# Designing a nanobody against a Pandoraea LuxR-type regulator

The site on this target, a LuxR C-terminal-related transcriptional regulator from Pandoraea, posed a problem of mixed chemistry. Nonpolar side chains lay among charged and polar ones on a small, largely helical protein, possibly one domain of a larger one. A binder had to cover greasy surface without stranding polar groups away from water.

Target sequence: MSVRENEVFHMLVDGLAVNEVAHALHLSERTVTSHVMQILHKLALGDCADLIGYAVRHGLVDEGTEGAV

Starting nanobody (VHH): EVKLVESGGGLVQPGGSLRLSCAASGSVGTFDIMGWYRQTPGKQRDLVADIDRDGSTNYGDSVKGRFTISRDNTKNTVYLQMNSLKPEDTAVYYCYGFSFSKGPYWGQGTQVTVSS

Predicted structure:
Amino acid sequence: MSVRENEVFHMLVDGLAVNEVAHALHLSERTVTSHVMQILHKLALGDCADLIGYAVRHGLVDEGTEGAV
Amino acid sequence: EVKLVESGGGLVQPGGSLRLSCAASGSVGTFDIMGWYRQTPGKQRDLVADIDRDGSTNYGDSVKGRFTISRDNTKNTVYLQMNSLKPEDTAVYYCYGFSFSKGPYWGQGTQVTVSS
């Protein structure tokens, strides 16, 4: 994954919606969606719930990730 | 619950045209982005086209100028007009809808075969 894709990945795992990620990174929602779709494709995952599960299983989340509420 | 149903696939001759439709039903509202991916046997899934709520489109390089994506927000439906079809376009075409708050939803796929 690229540096930008990695940034998007971690924000999604933290529970941010696409529009929130877009605002934080100063990107359009469409650009962020393209990153999400590319990330899901590269990891062979179907949706954002699978993405969070992947991150947890592989230790890619901070233990204090509070956005999951 | 949300369902995406593709239609319009089939067998077509090279140089021909085909129009795919994908209708979303359920309580999802209007997707932020709708579009199509395709997968050929033995290859990775490729972006064909997508379109956002404002009508902004994105196309895969191999289909630019031949395919046109459009959507009808009142019907929550996306269309793919495929012109000048080539045997290389043969694939299973998957509809998707993307909600910025909920992520992607996928259809079951429709076969498009371009063969003389």

All structures and binding outcomes here were computational predictions, not measurements. Residues were numbered sequentially along each chain, not by an antibody scheme. A script chose the substitutions, and each step was built on and compared with the best design so far, called the reference. The first reference was the starting nanobody, which had no reliable placement on the target.

## Step 1: K102R

Introducing K102R brought no real shift in predicted binding. The exchange kept a positive charge in CDR3, and the binder's new Arg102 made no lasting contact with the target. The starting design remained the reference.

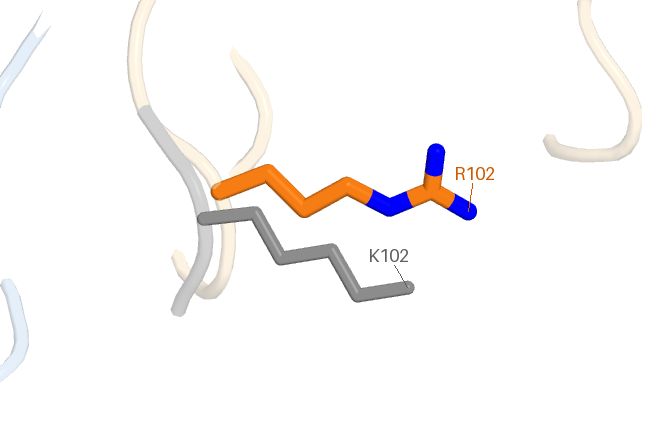
K102R is shown with no target residue near enough to draw; in the close-ups, old side chains are gray, new ones orange and target residues blue. Each close-up shows one of several predicted models, with close polar atoms joined by dashes; the discussion ignores those that don't recur across predictions.

## Step 2: S56T/N58F/F100L/S101T

The verdict on S56T/N58F/F100L/S101T was destabilizing for predicted binding. CDR2 gained a methyl group and an aromatic ring, while CDR3 lost a ring and gained a methyl. Neither design had a dependable pose, so contacts could not explain the decline, and the set was dropped.

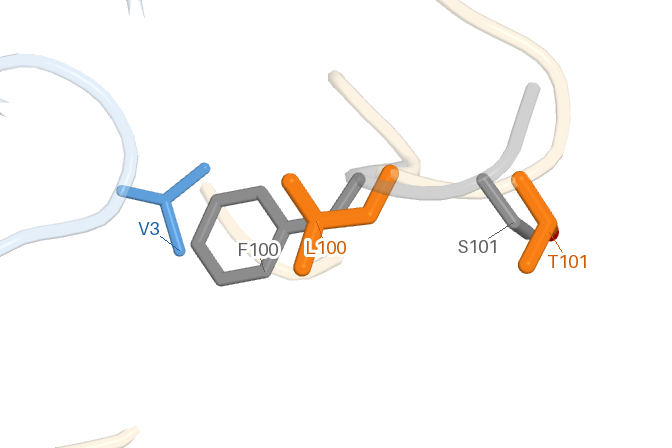
F100L and S101T are shown near target Val3, with the old binder laid onto the new pose.

## Step 3: S56F/G103T

When S56F/G103T was evaluated, it hurt predicted binding. It put a large ring in CDR2 and replaced a flexible CDR3 glycine with a branched residue. The binder still found no settled position, leaving the cause unclear, and the reference stood.

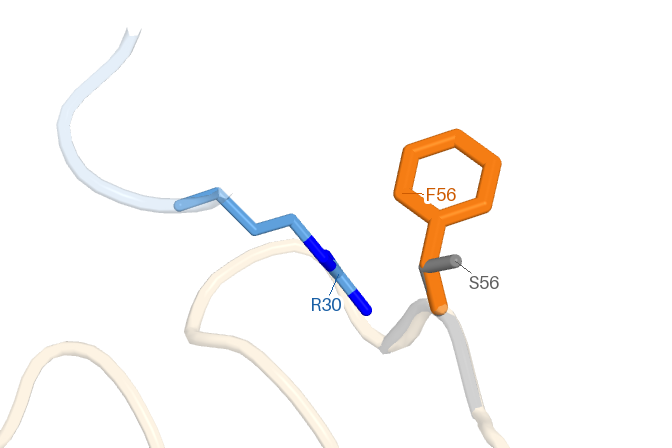
S56F is shown near target Arg30, with the old binder laid onto the new pose.

## Step 4: I33M

With I33M, the binder was predicted to bind far more tightly. A defined pose emerged, in which Met33 of CDR1 lay against target Arg30. Methionine is longer and more flexible than isoleucine and has no branch near the backbone, which may have let it fit along the arginine's hydrocarbon stem.

In this pose, binder Asn58 also rested on target Arg30, while CDR3 stretched across target Val18, Met37 and their neighbors to the loop residue Cys48. This design became the reference.

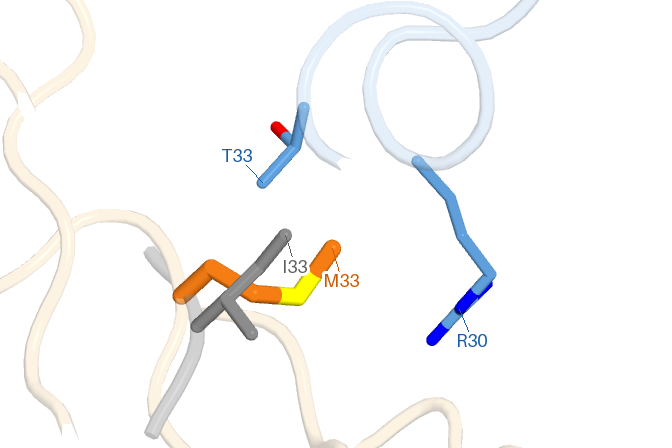
I33M is shown with target Arg30 and Thr33.

## Step 5: M33I/K102G

Introducing M33I/K102G produced a steep decline in predicted binding. Binder Met33 had packed against target Arg30, and binder Lys102 had formed a backbone-to-backbone hydrogen bond with target Cys48. Afterward, no reliable pose remained. Given step 4, the return to isoleucine was probably enough to explain this, although glycine could also have loosened CDR3. Both substitutions were discarded.

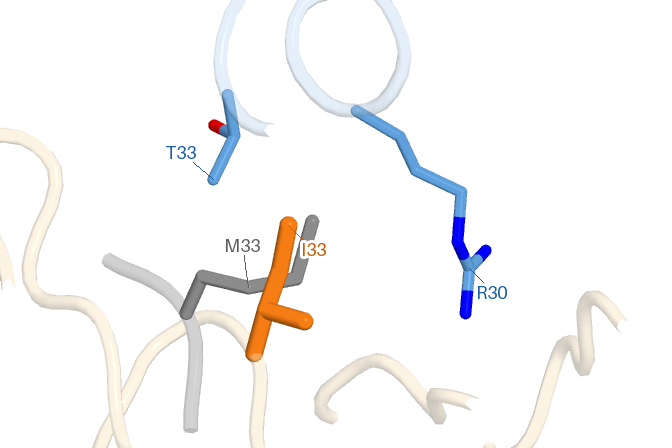
M33I is shown with target Arg30 and Thr33.

## Step 6: I51G/D52S/T57S/Y96T

The set I51G/D52S/T57S/Y96T proved strongly destabilizing for modelled binding. The three CDR2 residues had only grazed target Arg30, whereas Tyr96 in CDR3 had packed against target Met37. All four side chains became smaller, and the binder lost its defined placement. Less cover for the methionine and a slacker CDR2 were both plausible causes. The reference was unchanged.

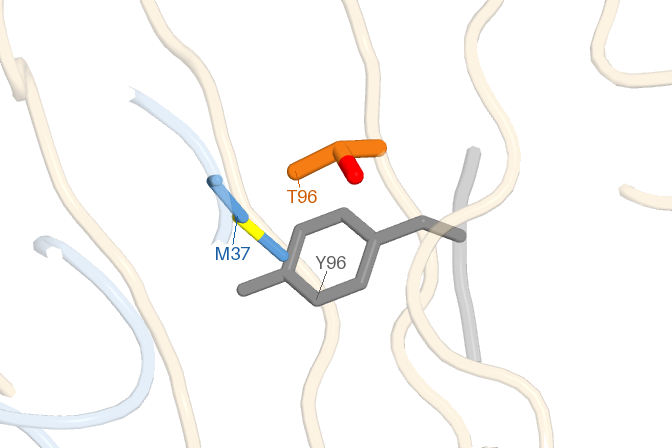
Y96T is shown with target Met37.

## Step 7: S101T

On evaluation, S101T neither helped nor hurt predicted binding. Serine and threonine at this CDR3 position both just brushed target Ala17 and Cys48, so the extra methyl apparently had little to bury. It was not adopted at this step.

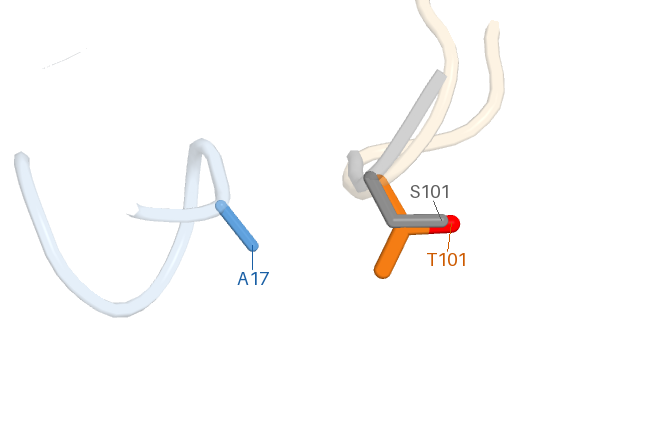
S101T is shown with target Ala17.

## Step 8: Y96I/F98V/F100I/S101D

With Y96I/F98V/F100I/S101D, the binder was expected to bind far less tightly. Three aromatic CDR3 residues had covered much of the site. Tyr96 had met target Met37, and Phe98 had lain across target Val18, Thr33, Val36 and Met37. Phe100 had packed against target Val18, Asn19 and Glu29 while hydrogen bonding to Val18 through the two backbones.

The variant had no trustworthy pose. Smaller branched side chains probably could not fill the same space, although the new charge at the lightly contacting position 101 may also have mattered. None was kept.

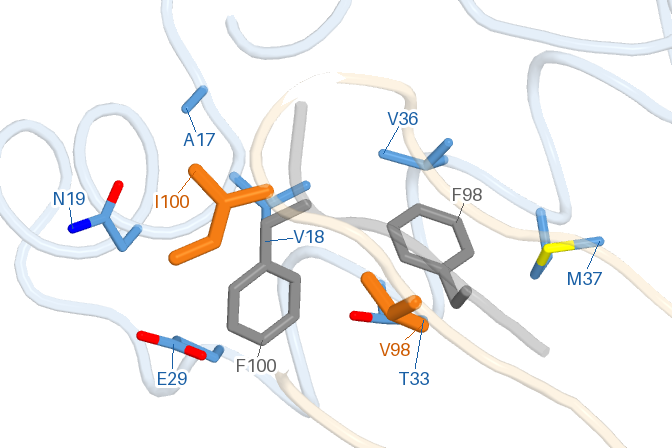
F100I and F98V are shown with target Ala17, Val18, Asn19, Glu29, Thr33, Val36 and Met37.

## Step 9: F31I/K102R

Introducing F31I/K102R led to a decline in predicted binding. Binder position 31 in CDR1 had no steady target contact with either side chain, and Arg102 kept the backbone bond that Lys102 had made to target Cys48. The contacts therefore did not explain the loss. Phe31 might have supported the loop's shape, but it was not tested alone. The pair was dropped.

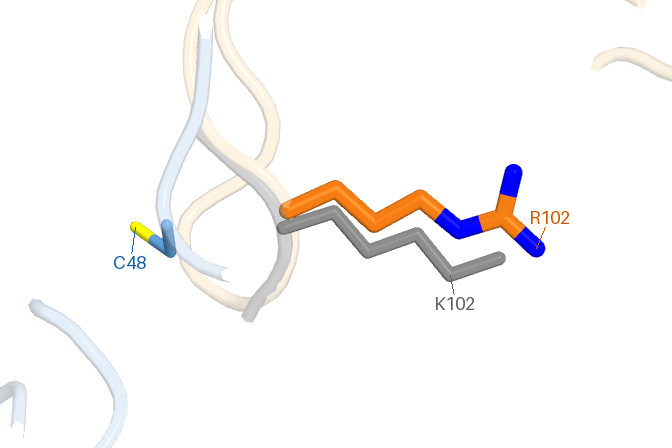
K102R is shown with target Cys48.

## Step 10: N58W/Y96L/S101T/K102R

The combination N58W/Y96L/S101T/K102R was judged stabilizing for predicted binding. Each position kept its partners: binder Trp58 packed against target Arg30, Leu96 against target Met37, Thr101 skimmed target Ala17 and Cys48, and Arg102 held the backbone bond to Cys48.

Tryptophan offers arginine a broad aromatic face, and leucine is a good nonpolar match for methionine. Because S101T and K102R had each been neutral alone in earlier designs, positions 58 and 96 were the likelier sources of the gain, though neither was isolated. All four entered the new reference.

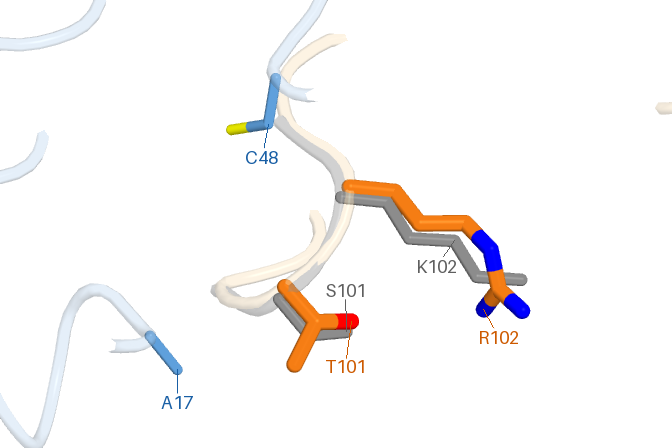
K102R and S101T are shown with target Ala17 and Cys48.

## Step 11: V28I/T30I

Evaluation of V28I/T30I found neither help nor harm to predicted binding. Neither CDR1 position touched the target consistently, before or after. Elsewhere, binder Tyr37 gained packing against target Met37, without an evident net benefit. The reference stayed as it was.

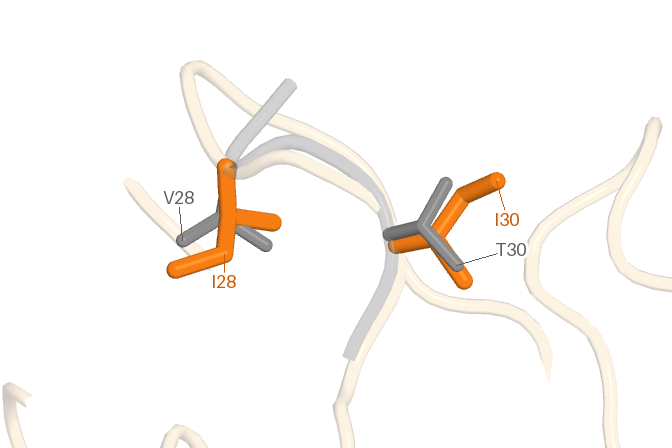
V28I and T30I are shown, with no target residue near enough to draw.

## Step 12: M33D/W58K/F100H/R102V

With M33D/W58K/F100H/R102V, the modelled binder held the target far less tightly. Binder Met33 and Trp58 had both packed against target Arg30, while Phe100 and Arg102 had made backbone bonds to target Val18 and Cys48. No defined pose survived.

Aspartate might have paired with the arginine but offered little packing surface, lysine brought a like charge near it, and histidine was smaller and more polar than phenylalanine. Any of these could have contributed, and the set was rejected.

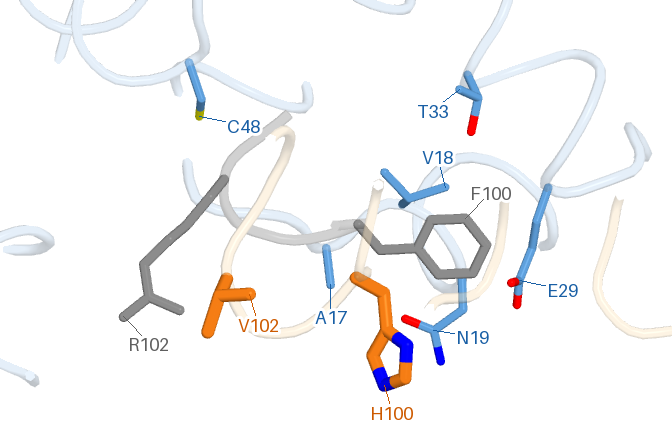
F100H and R102V are shown with target Ala17, Val18, Asn19, Glu29, Thr33 and Cys48.

## Step 13: T30I/S99Y

Introducing T30I/S99Y gave an improvement in predicted binding. Neither binder position, 30 in CDR1 or 99 in CDR3, made steady target contact before or after, so the contacts offered no explanation. T30I had been part of a neutral pair in step 11, which hinted at Tyr99, perhaps acting on loop shape, but did not establish it. Both were carried into the new reference.

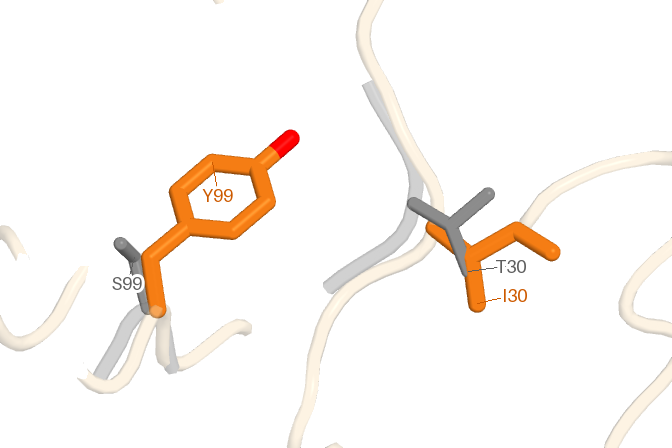
T30I and S99Y are shown, with no target residue near enough to draw.

## Step 14: T57E/F100Y/R102K/P104H

The verdict on T57E/F100Y/R102K/P104H was heavily destabilizing for computed binding. Binder Thr57 had lightly touched target Arg30, Phe100 and Arg102 had supplied the backbone bonds to target Val18 and Cys48, and Pro104 had packed against target Met37 and Leu40. The variant could not be placed with confidence.

Lysine had already been compatible with the pose at position 102. Likelier causes were an added hydroxyl on the closely packed ring at 100 or the loss of a rigid, nonpolar proline, although the new glutamate could not be excluded. The reference was retained.

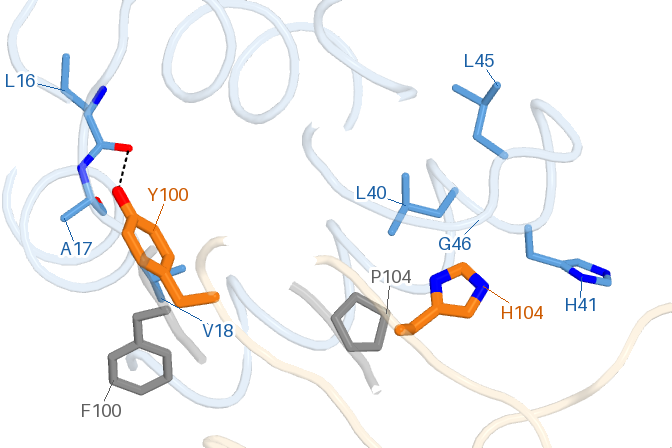
F100Y and P104H are shown with target Leu16, Ala17, Val18, Leu40, His41, Leu45 and Gly46.

## Step 15: S56I/L96V

When tested, S56I/L96V badly hurt predicted binding. Binder Ile56 preserved the backbone hydrogen bond that Ser56 had made to target Arg30, but Val96 only grazed the target Met37 that Leu96 had packed against. Valine's shorter reach was the most visible explanation, though added bulk at 56 might also have carried a cost. Neither was kept.

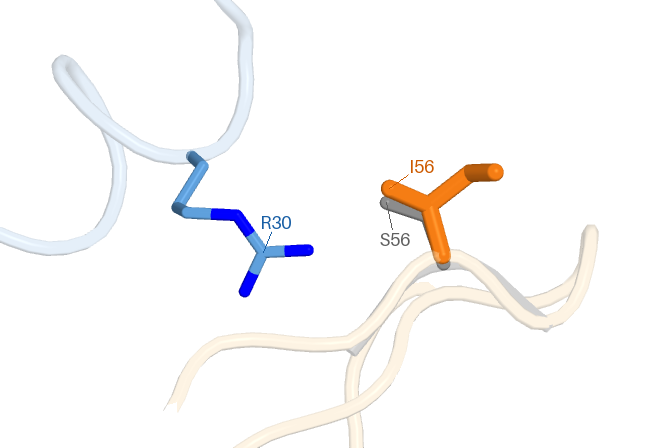
S56I is shown with target Arg30.

## Step 16: I51E

With I51E, the binder was predicted to bind less tightly. Both side chains at this CDR2 position made only glancing contact with target Arg30, and the glutamate formed no salt bridge. Position 51 usually faces into a nanobody's core, so a charge there may have unsettled the loop. The substitution was dropped.

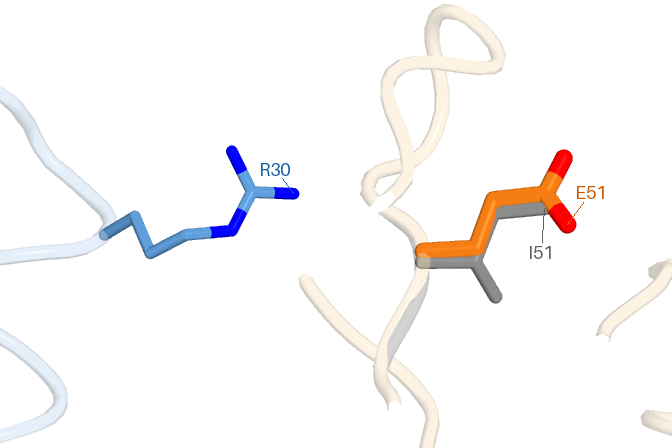
I51E is shown with target Arg30.

## The resulting design

The best design came from step 13 and carried T30I/I33M/N58W/Y96L/S99Y/S101T/K102R. Its predicted binding was far better than that of the start, with moderate confidence in the modelled interface.

Final sequence: EVKLVESGGGLVQPGGSLRLSCAASGSVGIFDMMGWYRQTPGKQRDLVADIDRDGSTWYGDSVKGRFTISRDNTKNTVYLQMNSLKPEDTAVYYCLGFYFTRGPYWGQGTQVTVSS

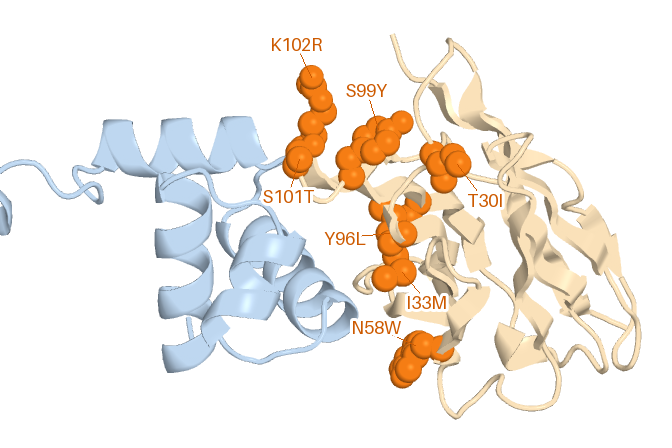
The final complex is shown with the target pale blue, the binder pale orange and side chains that differ from the start as orange spheres.

## What this target wants from a binder

The predictions favored surrounding target Arg30 with both packing and polar partners. Binder Met33 and Trp58 lay against it, Asp50 formed a salt bridge, and the backbone of Ser56 made a hydrogen bond. Methionine in place of isoleucine at 33 was the only gain traced to a single substitution.

They also favored nonpolar cover around target Met37, supplied by binder Leu96, Phe98, Pro104 and framework Trp106, with Phe98 and Phe100 extending onto target Val18. The backbones of binder residues 100 and 102 bonded to target Val18 and Cys48, and framework Gln44 packed against and hydrogen bonded to target His41. Position 101 accepted serine or threonine, and 102 kept its bond with lysine or arginine.

The predictions disfavored a charge at binder position 51. They also ran against threonine, valine or isoleucine at 96, larger residues at 56, and replacement of Phe98, Phe100 or Pro104, although those changes were only tried alongside others.